User: An arginine stands on a strand of Streptococcus YukD, beside a nonpolar patch where strands meet helix. An antibody Fv is modelled against this site.

Target: MEEEYLNATIRYKDKEIDIRFSKLLSLQKVKMLICLNNLDKALSIIPSNWHLEIQGKLLRIEQHRALKEYPLGDGDVLEVIINE

Starting Fv: VH: EVQLVESGGGLVQPGGSLRLSCAASGFTFERYSMHWVRQATGKGLEWVSGIELGDLAIYPDSVKGRFTISRENAKNSLYLQMNSLRAGDTAVYYCARVQRFDKDDYTGMDVWGQGTTVTVSS VL: DIQMTQSPSTLSASVGDRVTITCRASQSVDEFLAWYQQKPGKAPKLLIYKADELHSGVPSRFSGSGSGTEFTLTISSLQPDDFATYYCKQDLNLVTFGQGTKVEIK

This is the structural model for those sequences.
Amino acid sequence: MEEEYLNATIRYKDKEIDIRFSKLLSLQKVKMLICLNNLDKALSIIPSNWHLEIQGKLLRIEQHRALKEYPLGDGDVLEVIINE
Amino acid sequence: EVQLVESGGGLVQPGGSLRLSCAASGFTFERYSMHWVRQATGKGLEWVSGIELGDLAIYPDSVKGRFTISRENAKNSLYLQMNSLRAGDTAVYYCARVQRFDKDDYTGMDVWGQGTTVTVSS
Amino acid sequence: DIQMTQSPSTLSASVGDRVTITCRASQSVDEFLAWYQQKPGKAPKLLIYKADELHSGVPSRFSGSGSGTEFTLTISSLQPDDFATYYCKQDLNLVTFGQGTKVEIK
């Protein structure tokens, strides 16, 4: 059984990084991997309380559900949103 | 003993494909980030791709869309699938490990293989 | 992309000399800077990581300093084994190597 992957852009303000990861992950797990690998520092994300949201689509992605459950494709943009 | 051994290099025509492998031994492979770095003859080092913890892959623009890094932890193996090869991809390709147990417990590329040569020529 | 520029490109020195190599980043890379040594026909070896942390087994004559955009590798007393090419590398945003500094015998 072959695992499906997503090539997405992670964006915060004027900074972006393109990453490829398994669609078995949730947005919350993608955030955990971003932080584990110091990519939050690459994007200059200082606050620790933030989440990812899909940009440019009328789509609400639940933070803990596998991304394969959603119609995401290569080139989609996930925006870093600082929580209150 | 910690060891990385690359294989799969060879001669290929422009537009062709090649798959590189890197066999790891002597350490807990899945706990390390893995990278490919290349070096053209008489030139400096150029990073090609990395696969970070959790199989999160990153690429520079020069290879994005053409190269895919992957790993099989059960086989202690790292791969680089190279498609749409160009003369500029001619180089010795090294695999390297990076110690990264968490965001504060990391090092540089502390173990490298001996390299495998890729030649892209008509 | 973050560009890494080393200076000098080539350095001639004698055994016993103090050698200094500089690496400049086009934007801040914080402490995400490493130094590598490479001899002809061989893979690179890690010397310094996190700008100033000496890798296990590297002689104490090697030291690193700097942060942000300016970094220095110093060899306090050059030995015959130290004639090689040296590379800096940033890994804050993607991975970029400097163009290299060749240390040659005078």

How should I read the mutations?

Model: Structures and binding changes alike are computed, not measured. HC and LC mark the antibody's heavy and light chains, each numbered sequentially; unprefixed residues belong to the target. Each step is compared with the working design, the best so far.

User: HC Ala57, in CDR-H2, makes a backbone hydrogen bond with that arginine, Arg20, and HC Tyr106 grazes Asn38. What would you expect from HC Ala57→Met with HC Tyr106→His?

Model: Stronger predicted binding, so both enter the working design. HC Met57 keeps the bond and lies against Tyr5 and Arg20, while HC His106 has no steady contact. The added packing is the likelier cause, though this step cannot separate them.

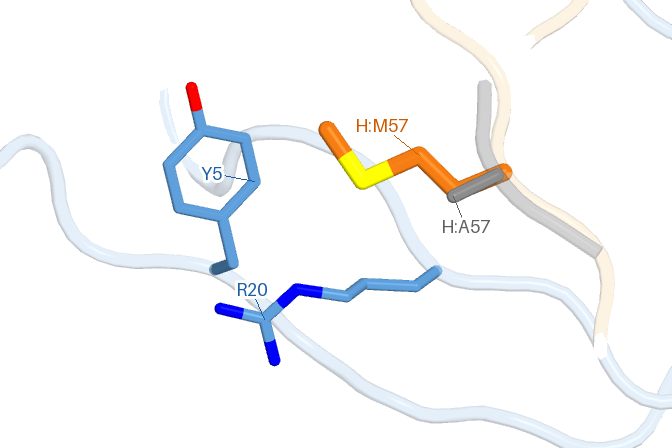
HC Ala57→Met beside Tyr5 and Arg20, with the old side chain gray, the new orange and target residues blue. These views use one predicted model apiece and draw its polar contacts as dashes; the text counts only contacts that most of the models share.

User: HC Ile58 now only brushes Asp18 and Ile19. Tell me what HC Ile58→Leu does to affinity.

Model: It raises predicted affinity greatly and is kept. HC Leu58 settles against Ile19, and HC Leu56 gains Phe21. Moving the branch away from the backbone probably lets the loop fit the nonpolar surface better.

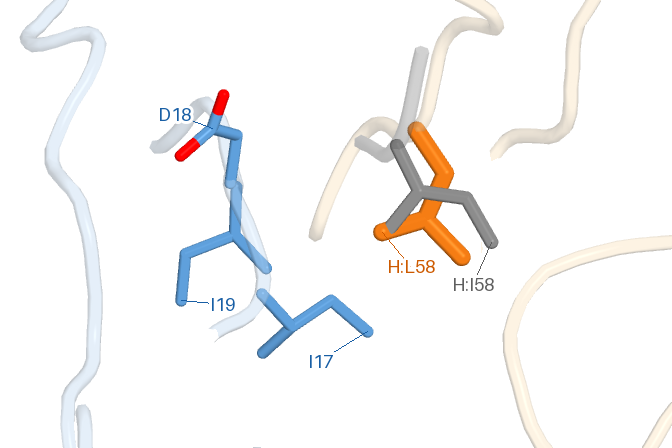
HC Ile58→Leu with Ile17, Asp18 and Ile19.

User: In CDR-H3, HC Asp102 has no steady contact and HC Asp104 makes a backbone hydrogen bond to Lys41. Is the variant with HC Asp102→Glu and HC Asp104→Ser a worse binder?

Model: No, it is predicted to be better, and both carry forward. Neither new residue holds the target, but HC Asp105 gains a backbone hydrogen bond to Asn38, so the benefit may be indirect.

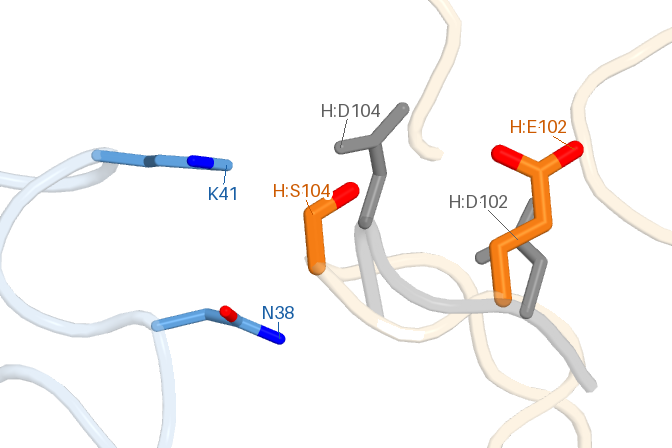
HC Asp102→Glu and HC Asp104→Ser with Asn38 and Lys41.

User: HC Ser33 skims Asn37, and LC Leu94 rests on Ile17. Does HC Ser33→Thr with LC Leu94→Asn impair binding?

Model: Yes, severely in the prediction, so both are dropped. Neither replacement keeps a steady contact. A polar amide is a poor partner for Ile17, though the threonine may share the blame.

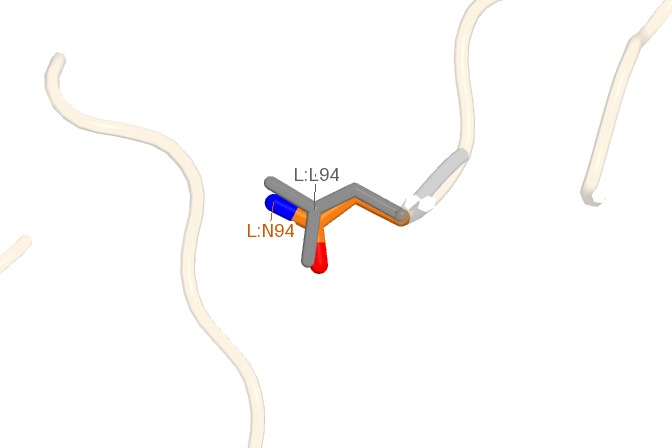
LC Leu94→Asn, with the old binder laid onto the new pose and no target residue close enough to draw.

User: HC Ser104 has no steady contact, and LC Phe32 leans on Lys41. What should HC Ser104→Asp with LC Phe32→Tyr do?

Model: Probably nothing; the working design stands. HC Asp104 finds no partner and LC Tyr32 only grazes Lys41, so neither the charge nor the hydroxyl seems to add anything.

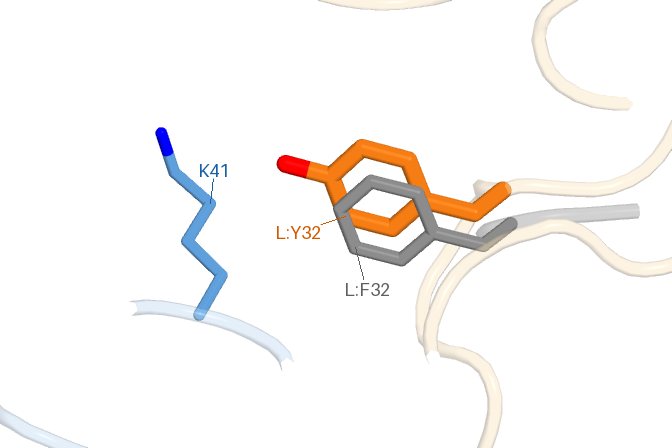
LC Phe32→Tyr beside Lys41.

User: HC Gly54 just reaches Leu33, and LC Asn93 sits against Ala42. What do HC Gly54→Arg and LC Asn93→Ser do to affinity?

Model: They lower predicted affinity sharply and are discarded. HC Arg54 contacts Leu33, but HC Leu56 loses Phe21, and LC Ser93 only skims Ile17 and Ala42. A side chain replacing glycine may shift CDR-H2, or serine may be too short.

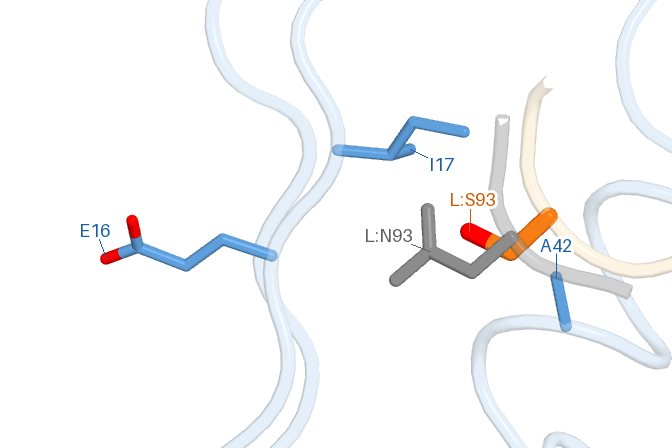
LC Asn93→Ser with Glu16, Ile17 and Ala42.

User: HC Glu52 lies against Asn37. Is the HC Glu52→Gln variant worse?

Model: No, it is predicted to be equivalent, and is not adopted. Glutamine keeps the contact, suggesting the charge is dispensable. HC Arg100 loses its hydrogen bond to the Leu36 backbone without evident cost.

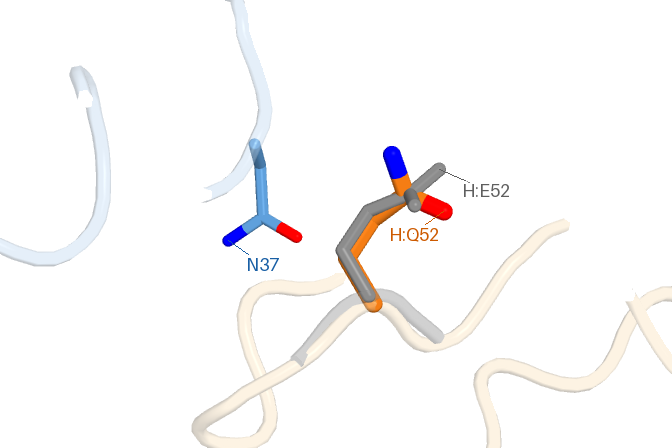
HC Glu52→Gln beside Asn37.

User: HC Leu53 touches Leu36 and makes a backbone hydrogen bond to Asn37, while HC Ser104 remains free. Does HC Leu53→Asn with HC Ser104→Gly impair binding?

Model: Yes, predicted binding weakens, and neither stays. HC Asn53 retains both contacts and HC Gly104 has none, but HC Arg100 and HC Asp105 loosen their hold on Leu36 and Asn38. An amide probably suits Leu36 less well, and glycine may slacken CDR-H3.

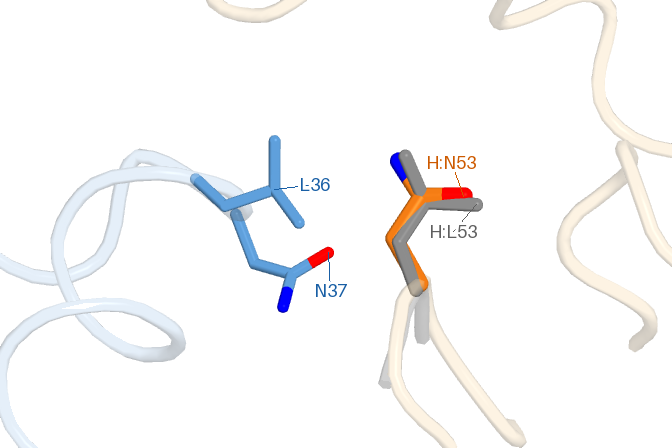
HC Leu53→Asn with Leu36 and Asn37.

User: HC Leu56 nestles among Ile19, Phe21 and Leu33, and HC Arg100 bonds to the Leu36 backbone. What do you expect of HC Leu56→Tyr with HC Arg100→Thr?

Model: Much weaker predicted binding, so the pair is rejected. No reliable pose emerges, leaving no contacts to read. Burying a hydroxyl in that nonpolar patch could be costly, as could losing the arginine.

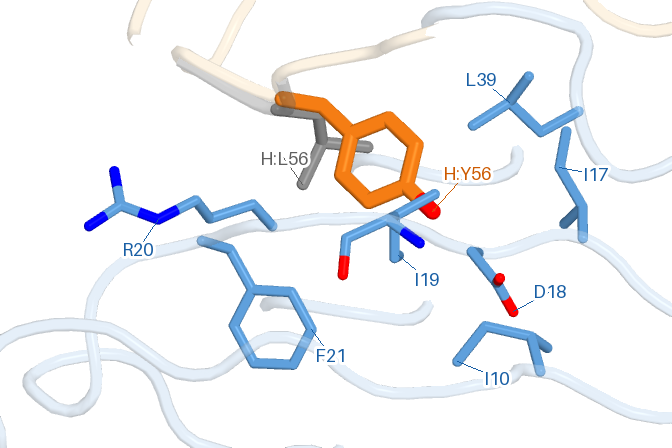
HC Leu56→Tyr laid onto the earlier design's pose, near Ile19, Phe21 and Leu39.

User: Starting from that same leucine, what does HC Leu56→Phe alone do to affinity?

Model: It leaves predicted affinity about unchanged, so leucine stays. The ring keeps the old partners and also reaches Val30, Ile34 and Leu39, while LC Leu92 loses Ala42. There seems to be room for a ring, which points to the hydroxyl or HC Thr100 in the previous step.

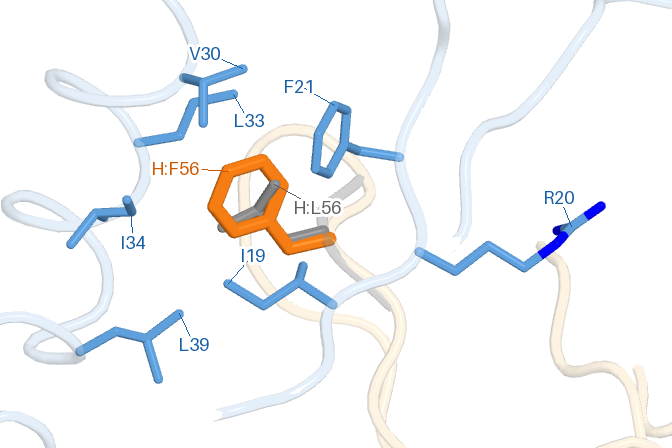
HC Leu56→Phe among Ile19, Phe21, Val30, Leu33, Ile34 and Leu39.

User: HC Met57 covers Tyr5 and Arg20 and bonds to the latter's backbone. Is the HC Met57→Ala variant worse?

Model: Yes, far worse in the prediction, so methionine remains. The backbone bond survives, but the packing on Tyr5 and Arg20 goes. This isolates the side chain, whose long, flexible reach probably suits both the aromatic ring and the arginine's stem.

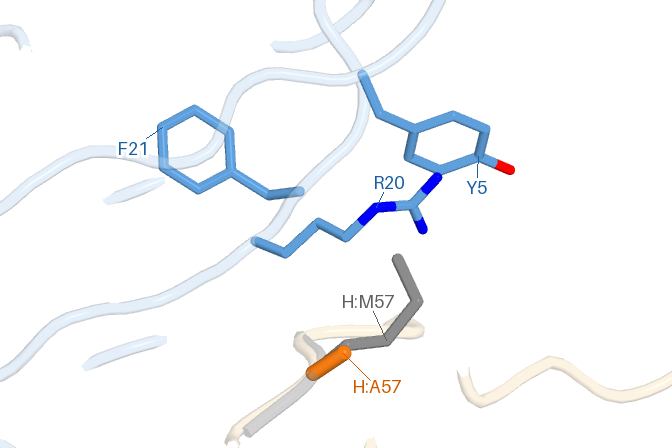
HC Met57→Ala with Tyr5, Arg20 and Phe21.

User: Given those same HC Met57 contacts, does HC Met57→Pro impair binding when paired with HC Ser104→Asp, at the contact-free position?

Model: Yes, predicted binding falls steeply, with no dependable pose, and both are dropped. Proline is the likely cause: it lacks a backbone NH for pairing with the strand, and the aspartate appeared harmless earlier.

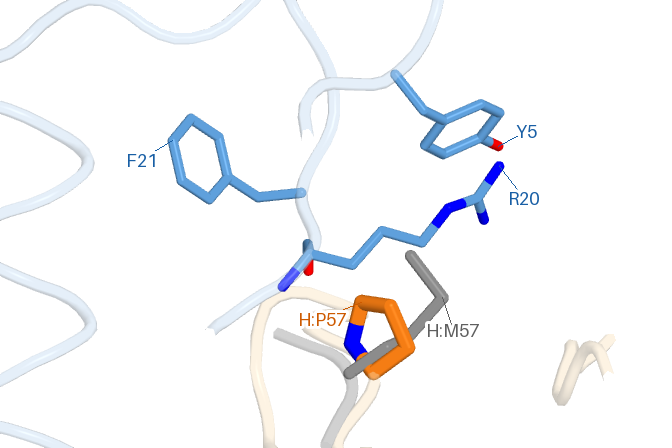
HC Met57→Pro laid onto the earlier design's pose, beside Tyr5, Arg20 and Phe21.

User: HC Ser104 still touches nothing steadily. What would HC Ser104→Thr do on its own?

Model: Probably nothing, and serine stays. Threonine makes no lasting contact either, as expected of a position exposed to solvent.

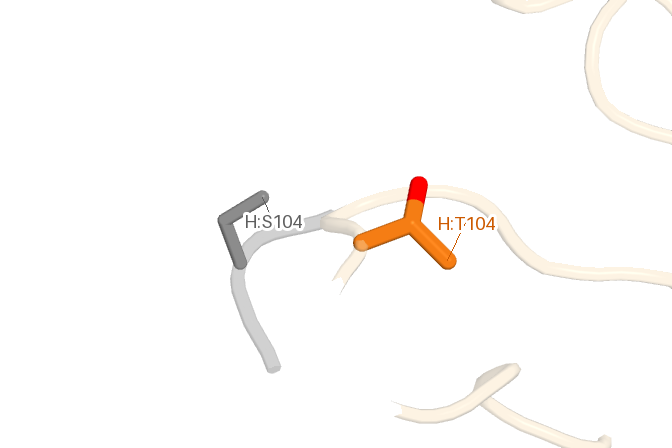
HC Ser104→Thr, with the old binder laid onto the new pose and no target residue close enough to draw.

User: HC Leu53 meets Leu36 and Asn37, and HC Arg100 reaches the Leu36 backbone. Tell me what HC Leu53→Val with HC Arg100→Thr does to affinity.

Model: It lowers predicted affinity greatly, and neither is kept. HC Val53 preserves its contacts, HC Thr100 loses touch, and HC Asp61 approaches the like-charged Asp18. Valine may fit less snugly, or the arginine may matter beyond its hydrogen bond, which seemed expendable earlier.

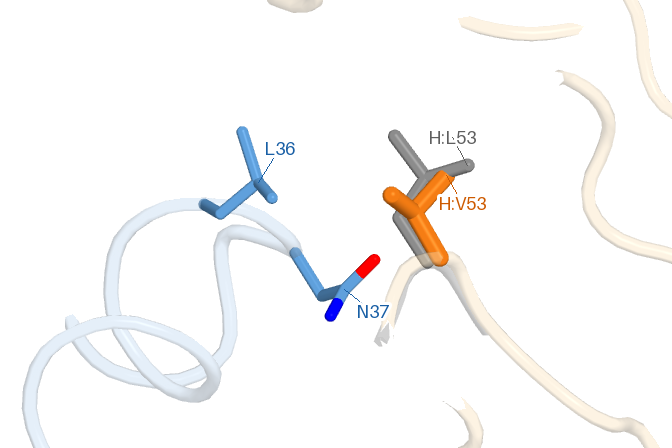
HC Leu53→Val with Leu36 and Asn37.

User: HC Gly54 lightly touches Leu33, and LC Asn93 abuts Ala42. Is the variant with HC Gly54→Asp and LC Asn93→Trp worse?

Model: Yes, it is predicted to be far worse and is set aside. Its pose is too uncertain to interpret. Both variants changing these positions fare badly, perhaps because the loop needs glycine, but neither isolates it.

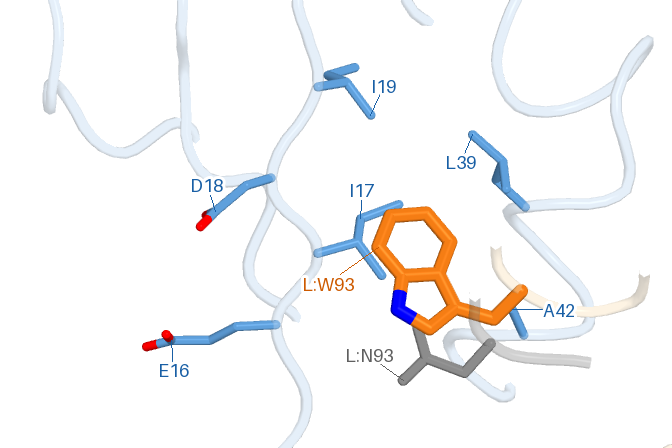
LC Asn93→Trp near Ile17, Leu39 and Ala42.

User: HC Met57 holds Tyr5 and Arg20, and HC Arg100 bonds to Leu36. Does HC Met57→Asp with HC Arg100→Tyr impair binding?

Model: Yes, heavily in the prediction, with no trustworthy pose, so the working design stands. Aspartate might seem a match for Arg20, but it probably cannot replace methionine's packing. The tyrosine may contribute too.

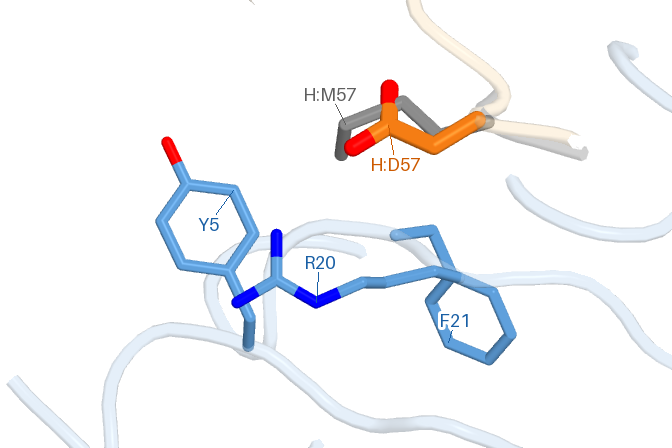
HC Met57→Asp laid onto the earlier design's pose, near Tyr5, Arg20 and Phe21.

User: HC Asp55 brushes Arg20 and Phe21, near where HC Met57 covers Tyr5 and Arg20. What do you expect from HC Asp55→Asn with HC Met57→Ala?

Model: Weaker predicted binding, so neither carries forward. HC Asn55 keeps the same light touch, and alanine again retains only the backbone bond. The loss is milder than with alanine alone, which the contacts don't explain.

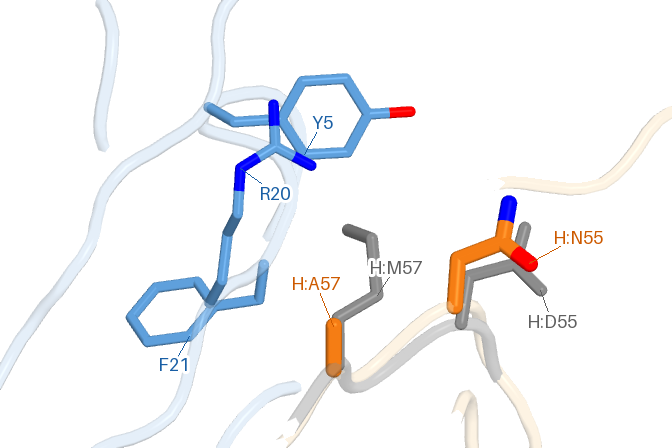
HC Asp55→Asn and HC Met57→Ala with Tyr5, Arg20 and Phe21.

User: HC Glu52 touches Asn37, while HC Asp105 lies against Asn38 and Lys41 and makes a backbone hydrogen bond to Asn38. What do HC Glu52→Ala and HC Asp105→Ala do to affinity?

Model: They leave predicted affinity about the same and are not adopted. The alanines still touch Asn37 and Asn38, respectively, though the Lys41 contact and the hydrogen bonds to Asn38 and Leu36 vanish. Neither acidic side chain appears essential.

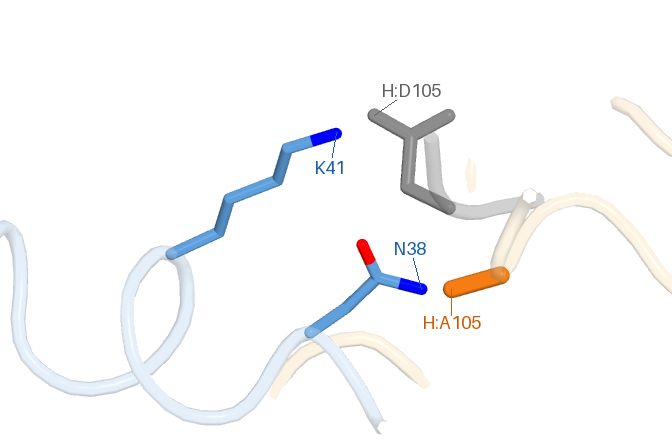
HC Asp105→Ala with Asn38 and Lys41.

User: Which design comes out best?

Model: The one combining HC Ala57→Met, HC Ile58→Leu, HC Asp102→Glu, HC Asp104→Ser and HC Tyr106→His. It is predicted to bind far better than the start, with a confidently modelled interface.

Final Fv: VH: EVQLVESGGGLVQPGGSLRLSCAASGFTFERYSMHWVRQATGKGLEWVSGIELGDLMLYPDSVKGRFTISRENAKNSLYLQMNSLRAGDTAVYYCARVQRFEKSDHTGMDVWGQGTTVTVSS VL: DIQMTQSPSTLSASVGDRVTITCRASQSVDEFLAWYQQKPGKAPKLLIYKADELHSGVPSRFSGSGSGTEFTLTISSLQPDDFATYYCKQDLNLVTFGQGTKVEIK

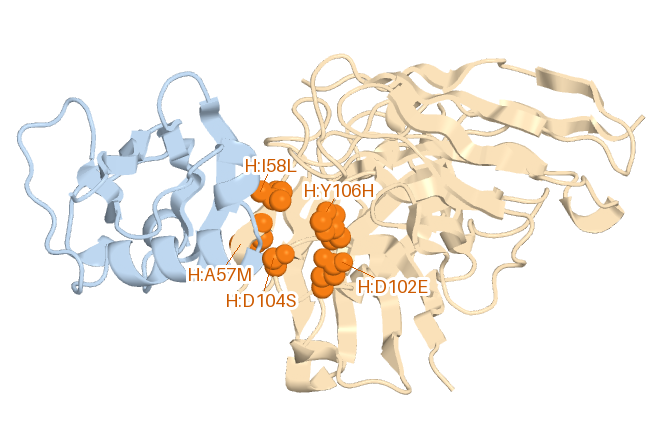
The final complex, with the target pale blue, the binder pale orange and side chains that differ from the start as orange spheres.

User: So what does this target want from a binder?

Model: The predictions favor a nonpolar CDR-H2 paired with the strand at Arg20. The clearest preferences are methionine at HC 57, covering Tyr5 and Arg20, and leucine at HC 58, against Ile19. HC 56 takes leucine or phenylalanine against Ile19, Phe21 and Leu33.

Evidence from paired mutations, which is less certain, favors keeping HC Leu53 on Leu36, HC Gly54, HC Arg100, LC Asn93 on Ala42 and LC Leu94 on Ile17. HC 52, 104 and 105 look more forgiving.

The predictions argue against short side chains or proline at HC 57 and against polar groups facing the nonpolar patch. They reward fit there, while extra contacts alone bring no assured gain.